Editing a minibinder against a DUF2170 domain-containing protein

The target was a DUF2170 domain-containing protein from Oxalobacteraceae, possibly a single domain of it. Its site combined a largely hydrophobic strand surface, neighboring charged residues and the end of the chain. All structures and outcomes here came from computation, and none was measured experimentally.

Target sequence: MDEVMGRMLAIERALSAQVGSLSVSANLLAPSEPDGVPVMRMCIEGQEEIPVFVTASPQQVLCICYLWTEREVRPERRAEMLEAMMDLNIAIPLSNFGRIGEHYVIFGALAADAAPDSIATDVAMAADNALEALEVFNEFLL

Starting binder, 63 residues: MLTLREFLRDPRFRFYHSELSFMKDQGMSEEEIRRVFDEMVEEFKDEMSPETERMLYRMFLRR

The binder laid helix 2 across the target's strands, while helices 1 and 4 met the region around the target's terminal Leu142. Each trial edited the best binder so far, called the baseline. Edited residues always belong to the binder, and their contact partners to the target.

1. M55F+R58E changed helix 4, where Met55 rested on target Leu142 and Arg58 grazed Arg71. The pair was predicted to strengthen binding and became the baseline. Phe55 reached target Arg71, Glu72 and Leu142, and Glu58 made a backbone hydrogen bond with Arg71, although binder Ser21 lost its bond to His103. Broader packing and relief of charge repulsion could both have contributed.

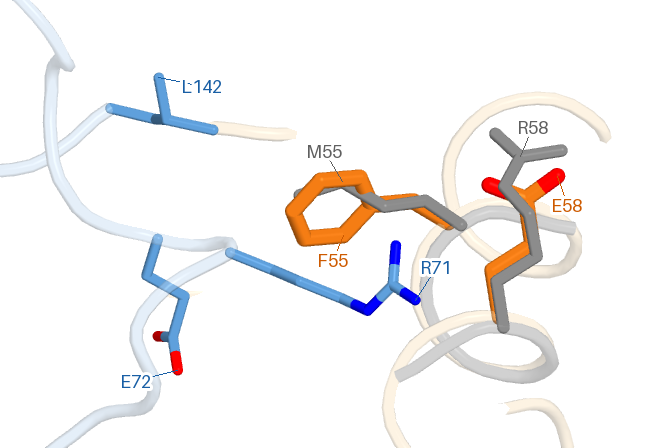
M55F+R58E beside target Arg71, Glu72 and Leu142, with old side chains gray, new ones orange and target residues blue. Only one of the repeated predictions is pictured each time, with dashes for its possible hydrogen bonds; the description keeps to bonds found in a majority of the models.

2. E58Q neutralized the glutamate that shared a backbone hydrogen bond with target Arg71. Predicted binding was essentially unchanged, and the baseline stayed. Gln58 kept the bond, suggesting that a negative charge was not essential here.

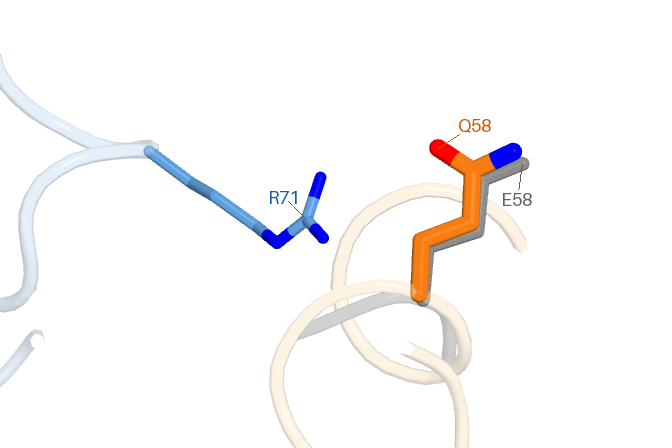
E58Q beside target Arg71.

3. D25R+F55M replaced Asp25, which hydrogen-bonded to target Tyr66 and lay against Ile100, and Phe55, which covered Arg71, Glu72 and Leu142. The combination was computed to be unfavorable. Both new residues kept their packing partners, but Arg25 lost the hydrogen bond. Either that loss or the missing aromatic ring could have been responsible.

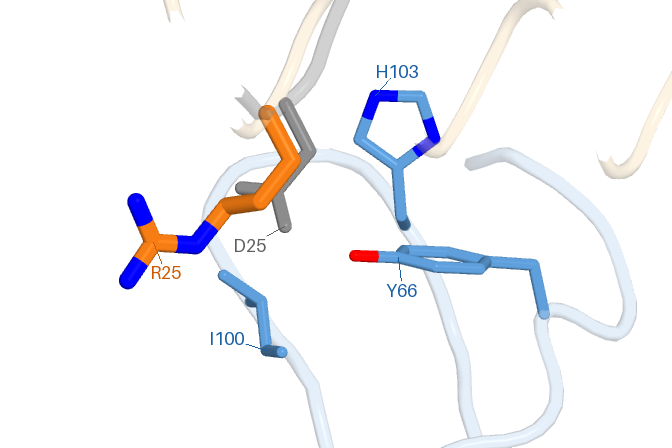
D25R with target Tyr66, Ile100 and His103.

4. R9S+E19R altered Arg9, hydrogen-bonded to target Asn138 and the Leu142 backbone, and Glu19, salt-bridged to Arg41. Together they were predicted to weaken binding. Ser9 hardly reached Asn138, and Arg19 brought a positive charge close to Arg41. Lost bonds and repulsion were both plausible costs.

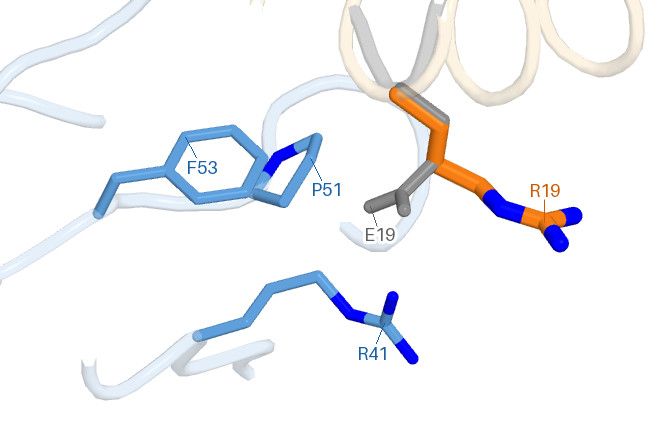
E19R near target Arg41, Pro51 and Phe53.

5. R5Y+F22Q replaced Arg5, which packed against target Leu142 and bonded to its backbone, and Phe22, seated among Leu29, Val39, Phe53 and Tyr66. The edits were predicted to destabilize the complex severely. The binder could not be placed reliably, so there were no new contacts to read and neither edit could be singled out.

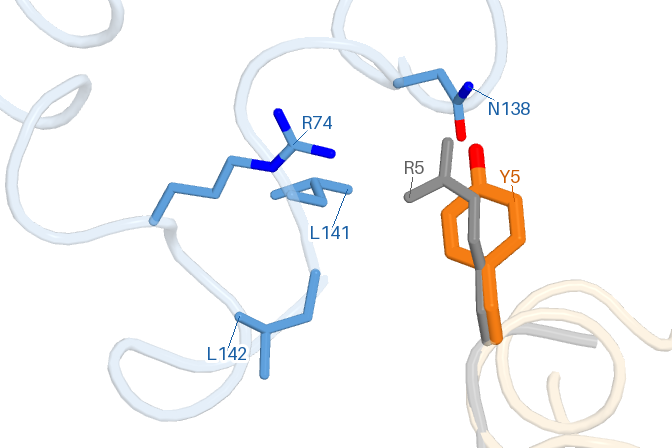
R5Y laid onto the earlier design's pose, with target Arg74, Asn138, Leu141 and Leu142.

6. F22N alone exchanged the ring lying on target Leu29, Val39, Phe53 and Tyr66 for a small amide. This was computed to be highly unfavorable, again with no trustworthy pose. Phe22 was probably a central anchor, since a short polar side chain would cover that hydrophobic patch poorly and be costly to bury.

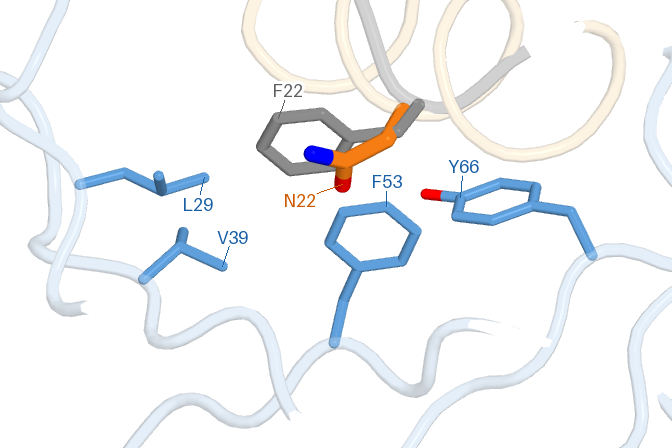
F22N overlaid on the earlier design's pose, among target Leu29, Val39, Phe53 and Tyr66.

7. E19Q+D25P changed two acids, Glu19 paired with target Arg41 and Asp25 bonded to Tyr66. Binding was predicted to weaken greatly. Gln19 traded the salt bridge for a hydrogen bond, while Pro25 touched target Ile100 and His103 but left Tyr66. Proline lacks a backbone amide hydrogen, so it may also have strained helix 2.

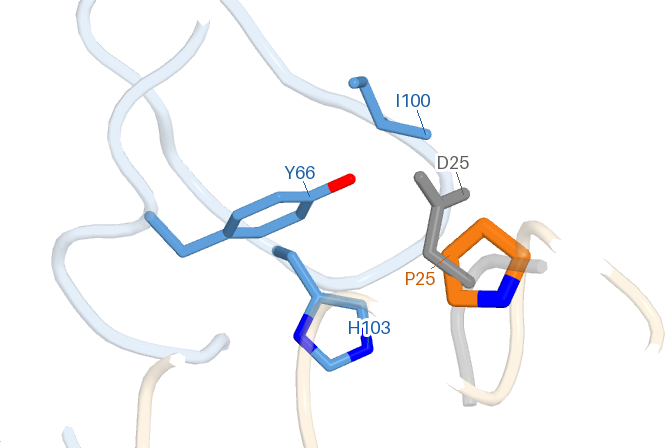
D25P with target Tyr66, Ile100 and His103.

8. H17F+F55D replaced His17, which lay on target Trp68 and hydrogen-bonded to Glu72, and Phe55, against Arg71, Glu72 and Leu142. A large destabilization of the complex was predicted. Phe17 packed along target Leu67, Trp68 and Thr69 without the Glu72 bond. Asp55 held no lasting contact, and binder Met59 came away from Thr69 and Arg71. An acid near target Glu72 may have loosened helix 4, compounding the lost bond.

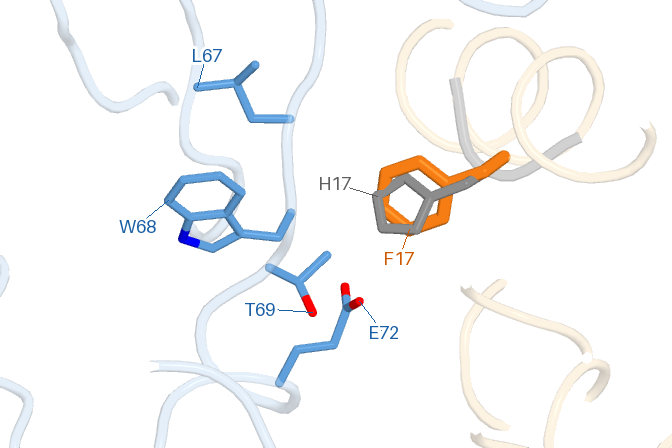
H17F beside target Leu67, Trp68, Thr69 and Glu72.

9. R14K shortened an arginine that touched target Glu49, Ile50 and Leu134 and bonded to the Leu67 backbone. The edit was computed to be neutral and was not kept. Lys14 retained only Glu49, while binder Ser21 and Gln26 gained hydrogen bonds to His103 and Ser32, respectively, perhaps offsetting the losses.

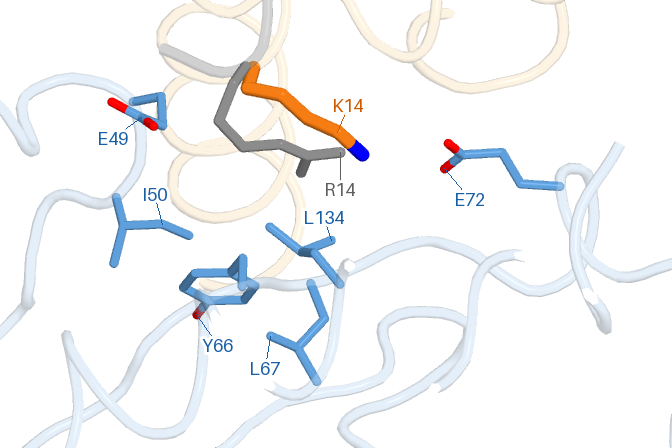
R14K among target Glu49, Ile50, Tyr66, Leu67, Glu72 and Leu134.

10. H17L+D25Q changed His17 and Asp25, the hydrogen-bond partners of target Glu72 and Tyr66. The prediction was for weaker binding. Leu17 only brushed its neighbors, and Gln25 packed against Tyr66 and Ile100 without a hydrogen bond. New polar contacts elsewhere, including a salt bridge from binder Arg14 to Glu72, apparently failed to compensate.

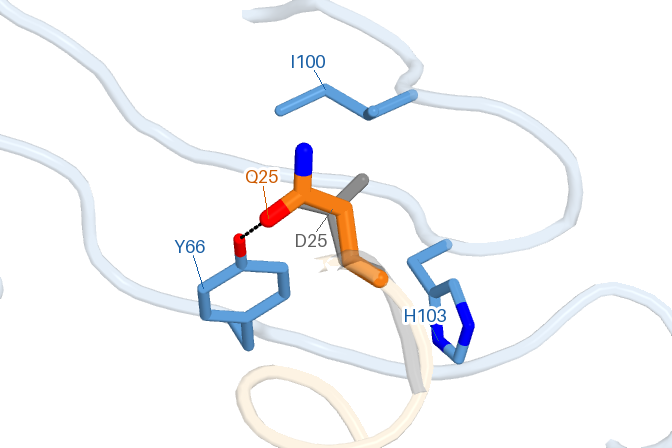
D25Q with target Tyr66, Ile100 and His103.

11. F15Y+R63N edited Phe15, which rested on target Pro51 and shared a main-chain hydrogen bond with Glu49, and Arg63, which had a backbone bond to Arg71. Computed stability stayed about level, and the baseline stood. Tyr15 preserved both interactions, whereas Asn63 made no persistent contact, suggesting that the binder's last residue contributed little.

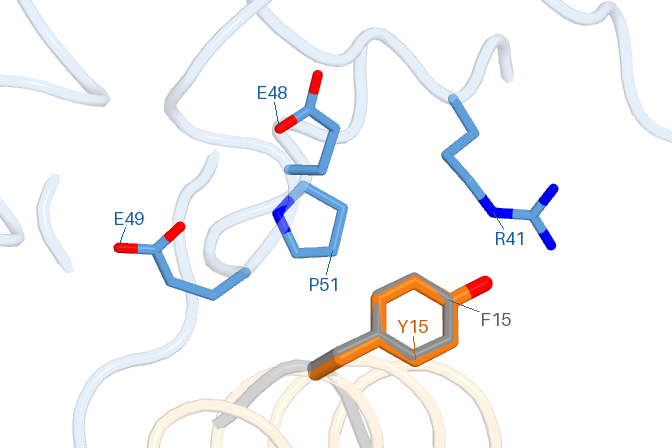
F15Y near target Arg41, Glu48, Glu49 and Pro51.

12. R9S, now alone, replaced the arginine bonded to target Asn138 and the Leu142 backbone. It was predicted to destabilize the complex. Serine maintained no contact, probably because it was too short to span the gap. This edit could therefore account for at least part of the loss in trial 4.

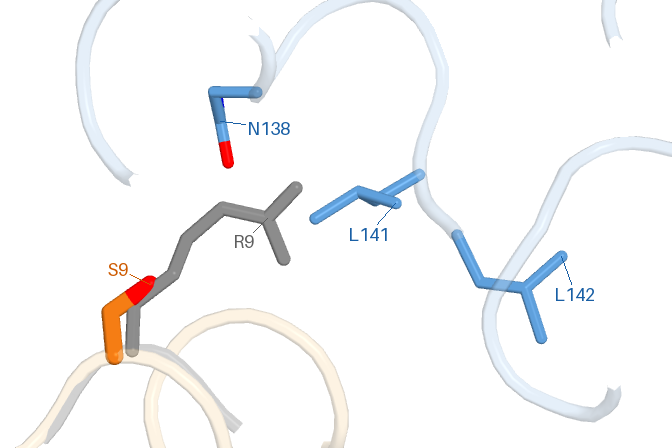
R9S with target Asn138, Leu141 and Leu142.

13. D25T put threonine where aspartate had bonded to target Tyr66 and packed against it and Ile100. The edit was computed to be favorable and joined the baseline. Thr25 kept those interactions and added packing on target His103, to which binder Ser21 regained its hydrogen bond. Threonine likely suited this spot by offering both a methyl group for packing and a hydroxyl for the bond that arginine, proline and glutamine had lost.

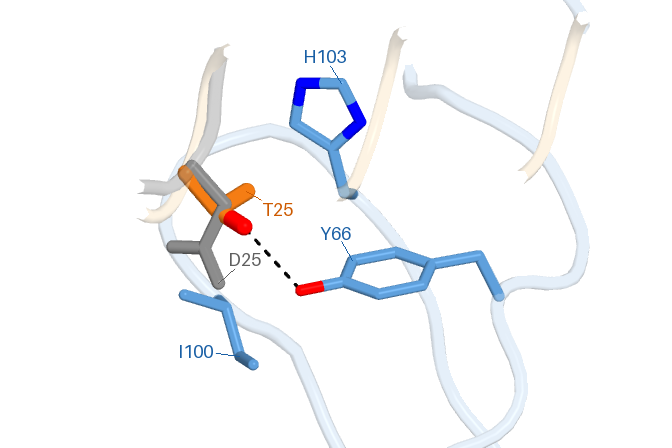
D25T with target Tyr66, Ile100 and His103.

14. P11L+E58P changed Pro11, which skimmed target Glu49, and Glu58, which by now had both a salt bridge and a backbone hydrogen bond with Arg71. The pair was predicted to weaken binding sharply, and no dependable pose emerged. A proline in helix 4, or the removal of one from helix 2, may have disturbed the fold, but there were no contacts to settle it.

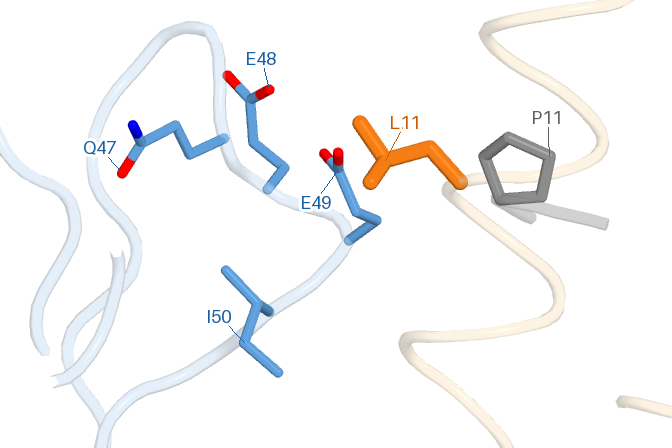
P11L superimposed on the earlier design's pose, near target Gln47, Glu48, Glu49 and Ile50.

15. H17K+K24H replaced His17, on target Trp68 and Glu72, and Lys24, at the edge of His103. Predicted binding hardly moved, so neither edit was retained. Lys17 formed a salt bridge with Glu72 and bonded to the target's Leu67 backbone, which binder Arg14 released. His24 packed against His103 and hydrogen-bonded to it. These gains may simply have balanced the lost Arg14 bond and Trp68 packing.

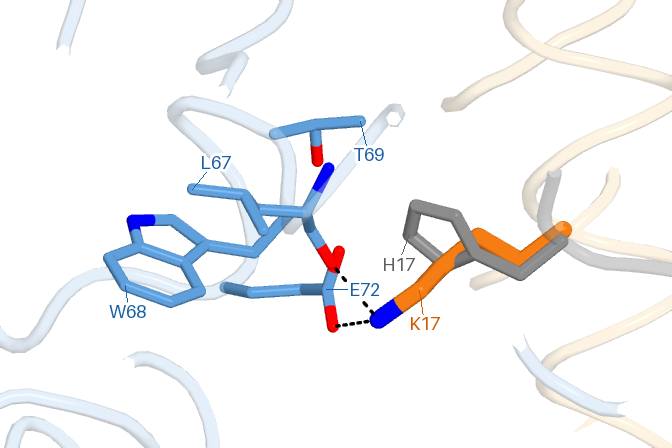
H17K beside target Leu67, Trp68, Thr69 and Glu72.

16. R5Y+F55M altered Arg5, bonded to the backbone of target Leu141 and Leu142 despite the nearby Arg74, and Phe55, then resting on Arg71 and Leu142. The computed effect was strongly unfavorable. Tyr5 only grazed target Asn138 and Leu142, and Met55 had no consistent partner. Loosening two holds on the target's chain end at once probably explained the size of the loss.

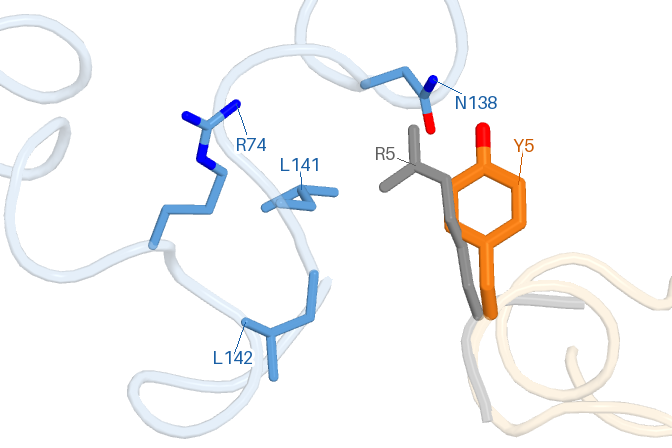
R5Y with target Arg74, Asn138, Leu141 and Leu142.

17. E19L+F55A exchanged Glu19, the salt-bridge partner of target Arg41, and Phe55, the ring on Arg71 and Leu142. This was predicted to destabilize the complex greatly. Leu19 scarcely met target Arg41 and Phe53, Ala55 held no contact, and binder Met59 lost Thr69. Lost charge pairing and thinner helix 4 packing could both have mattered.

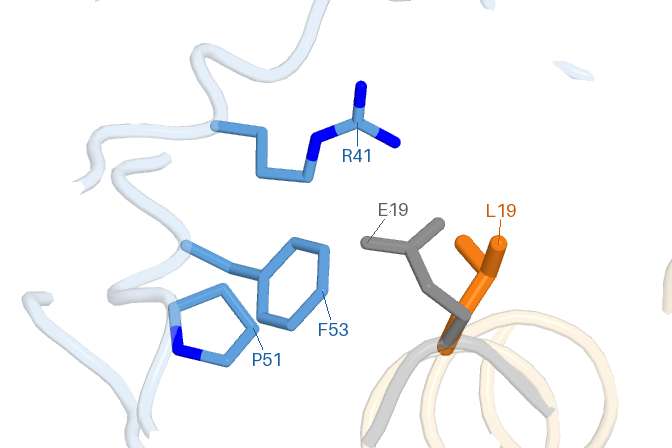
E19L near target Arg41, Pro51 and Phe53.

18. E19D+M28Y shortened the acid paired with target Arg41 and replaced Met28, a loop residue lightly touching Ser32. Binding was predicted to strengthen, and both edits entered the baseline. Asp19 kept the salt bridge, while Tyr28 packed against Ser32 and hydrogen-bonded to the target's Ala30 backbone. Binder Arg14 also shifted onto Ile50 and Leu131, giving up its Leu67 bond. The new loop contact was a plausible source of the gain, though neither edit was tested alone.

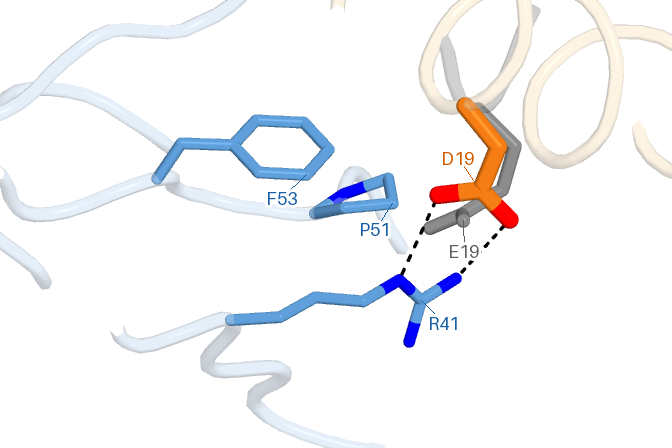
E19D near target Arg41, Pro51 and Phe53.

19. F15A+R62E removed the Phe15 ring from target Glu49 and Pro51 and reversed the charge of Arg62, which had no regular partner. The pair was computed to be roughly neutral and was not carried forward. Ala15 made only glancing contacts and Glu62 stayed unengaged. Binder Pro11 and Arg14 settled against Glu49, possibly making up for the ring.

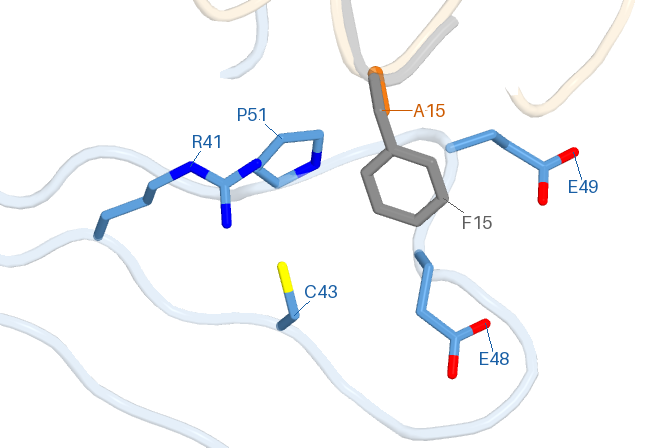
F15A among target Arg41, Cys43, Glu48, Glu49 and Pro51.

The best design came from trial 18 and carried E19D+D25T+M28Y+M55F+R58E. It was predicted to bind far more strongly than the starting binder, with a confidently modelled interface.

Final sequence: MLTLREFLRDPRFRFYHSDLSFMKTQGYSEEEIRRVFDEMVEEFKDEMSPETERFLYEMFLRR

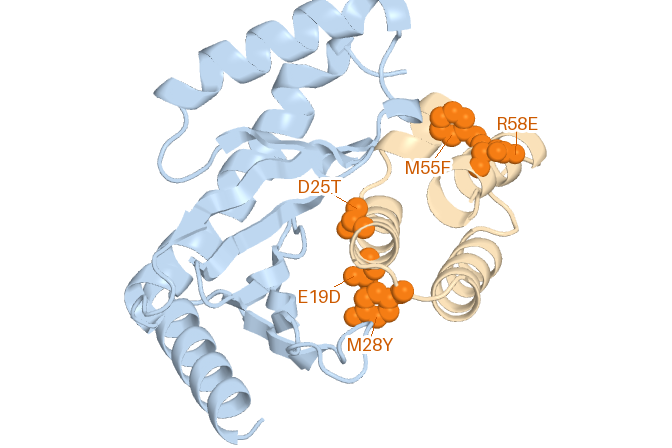
The whole final complex, with the target pale blue, the binder pale orange and side chains that differ from the start as orange spheres.

Along the binder's helix 2, the predictions favored a large hydrophobic anchor, Phe22, on target Leu29, Val39, Phe53 and Tyr66. Around it they favored threonine at 25 to bond with Tyr66 while packing on Ile100 and His103, an acid at 19 facing Arg41, and a donor such as histidine or lysine at 17 for Glu72. Tyrosine at 28 extended the interface onto the target's Ala30 and Ser32. Near the target's chain end, the preferred binder residues were Arg5 and Arg9, long enough to reach its backbone, and Phe55 for packing, with glutamate or glutamine at 58 beside target Arg71. The preferences at binder positions 9, 22 and 25 rested on single edits, while those at 5, 17, 19, 28 and 55 came from pairs and were less certain. Positions 14, 15, 24, 62 and 63 tolerated the changes tried.

The predictions argued against a small polar residue at binder position 22 or serine at 9. With the caution due to paired edits, they also disfavored losing the acid at 19 or the hydrogen bonds at 17 and 25, tyrosine at 5, a small or acidic residue at 55, and new prolines in the contacting helices.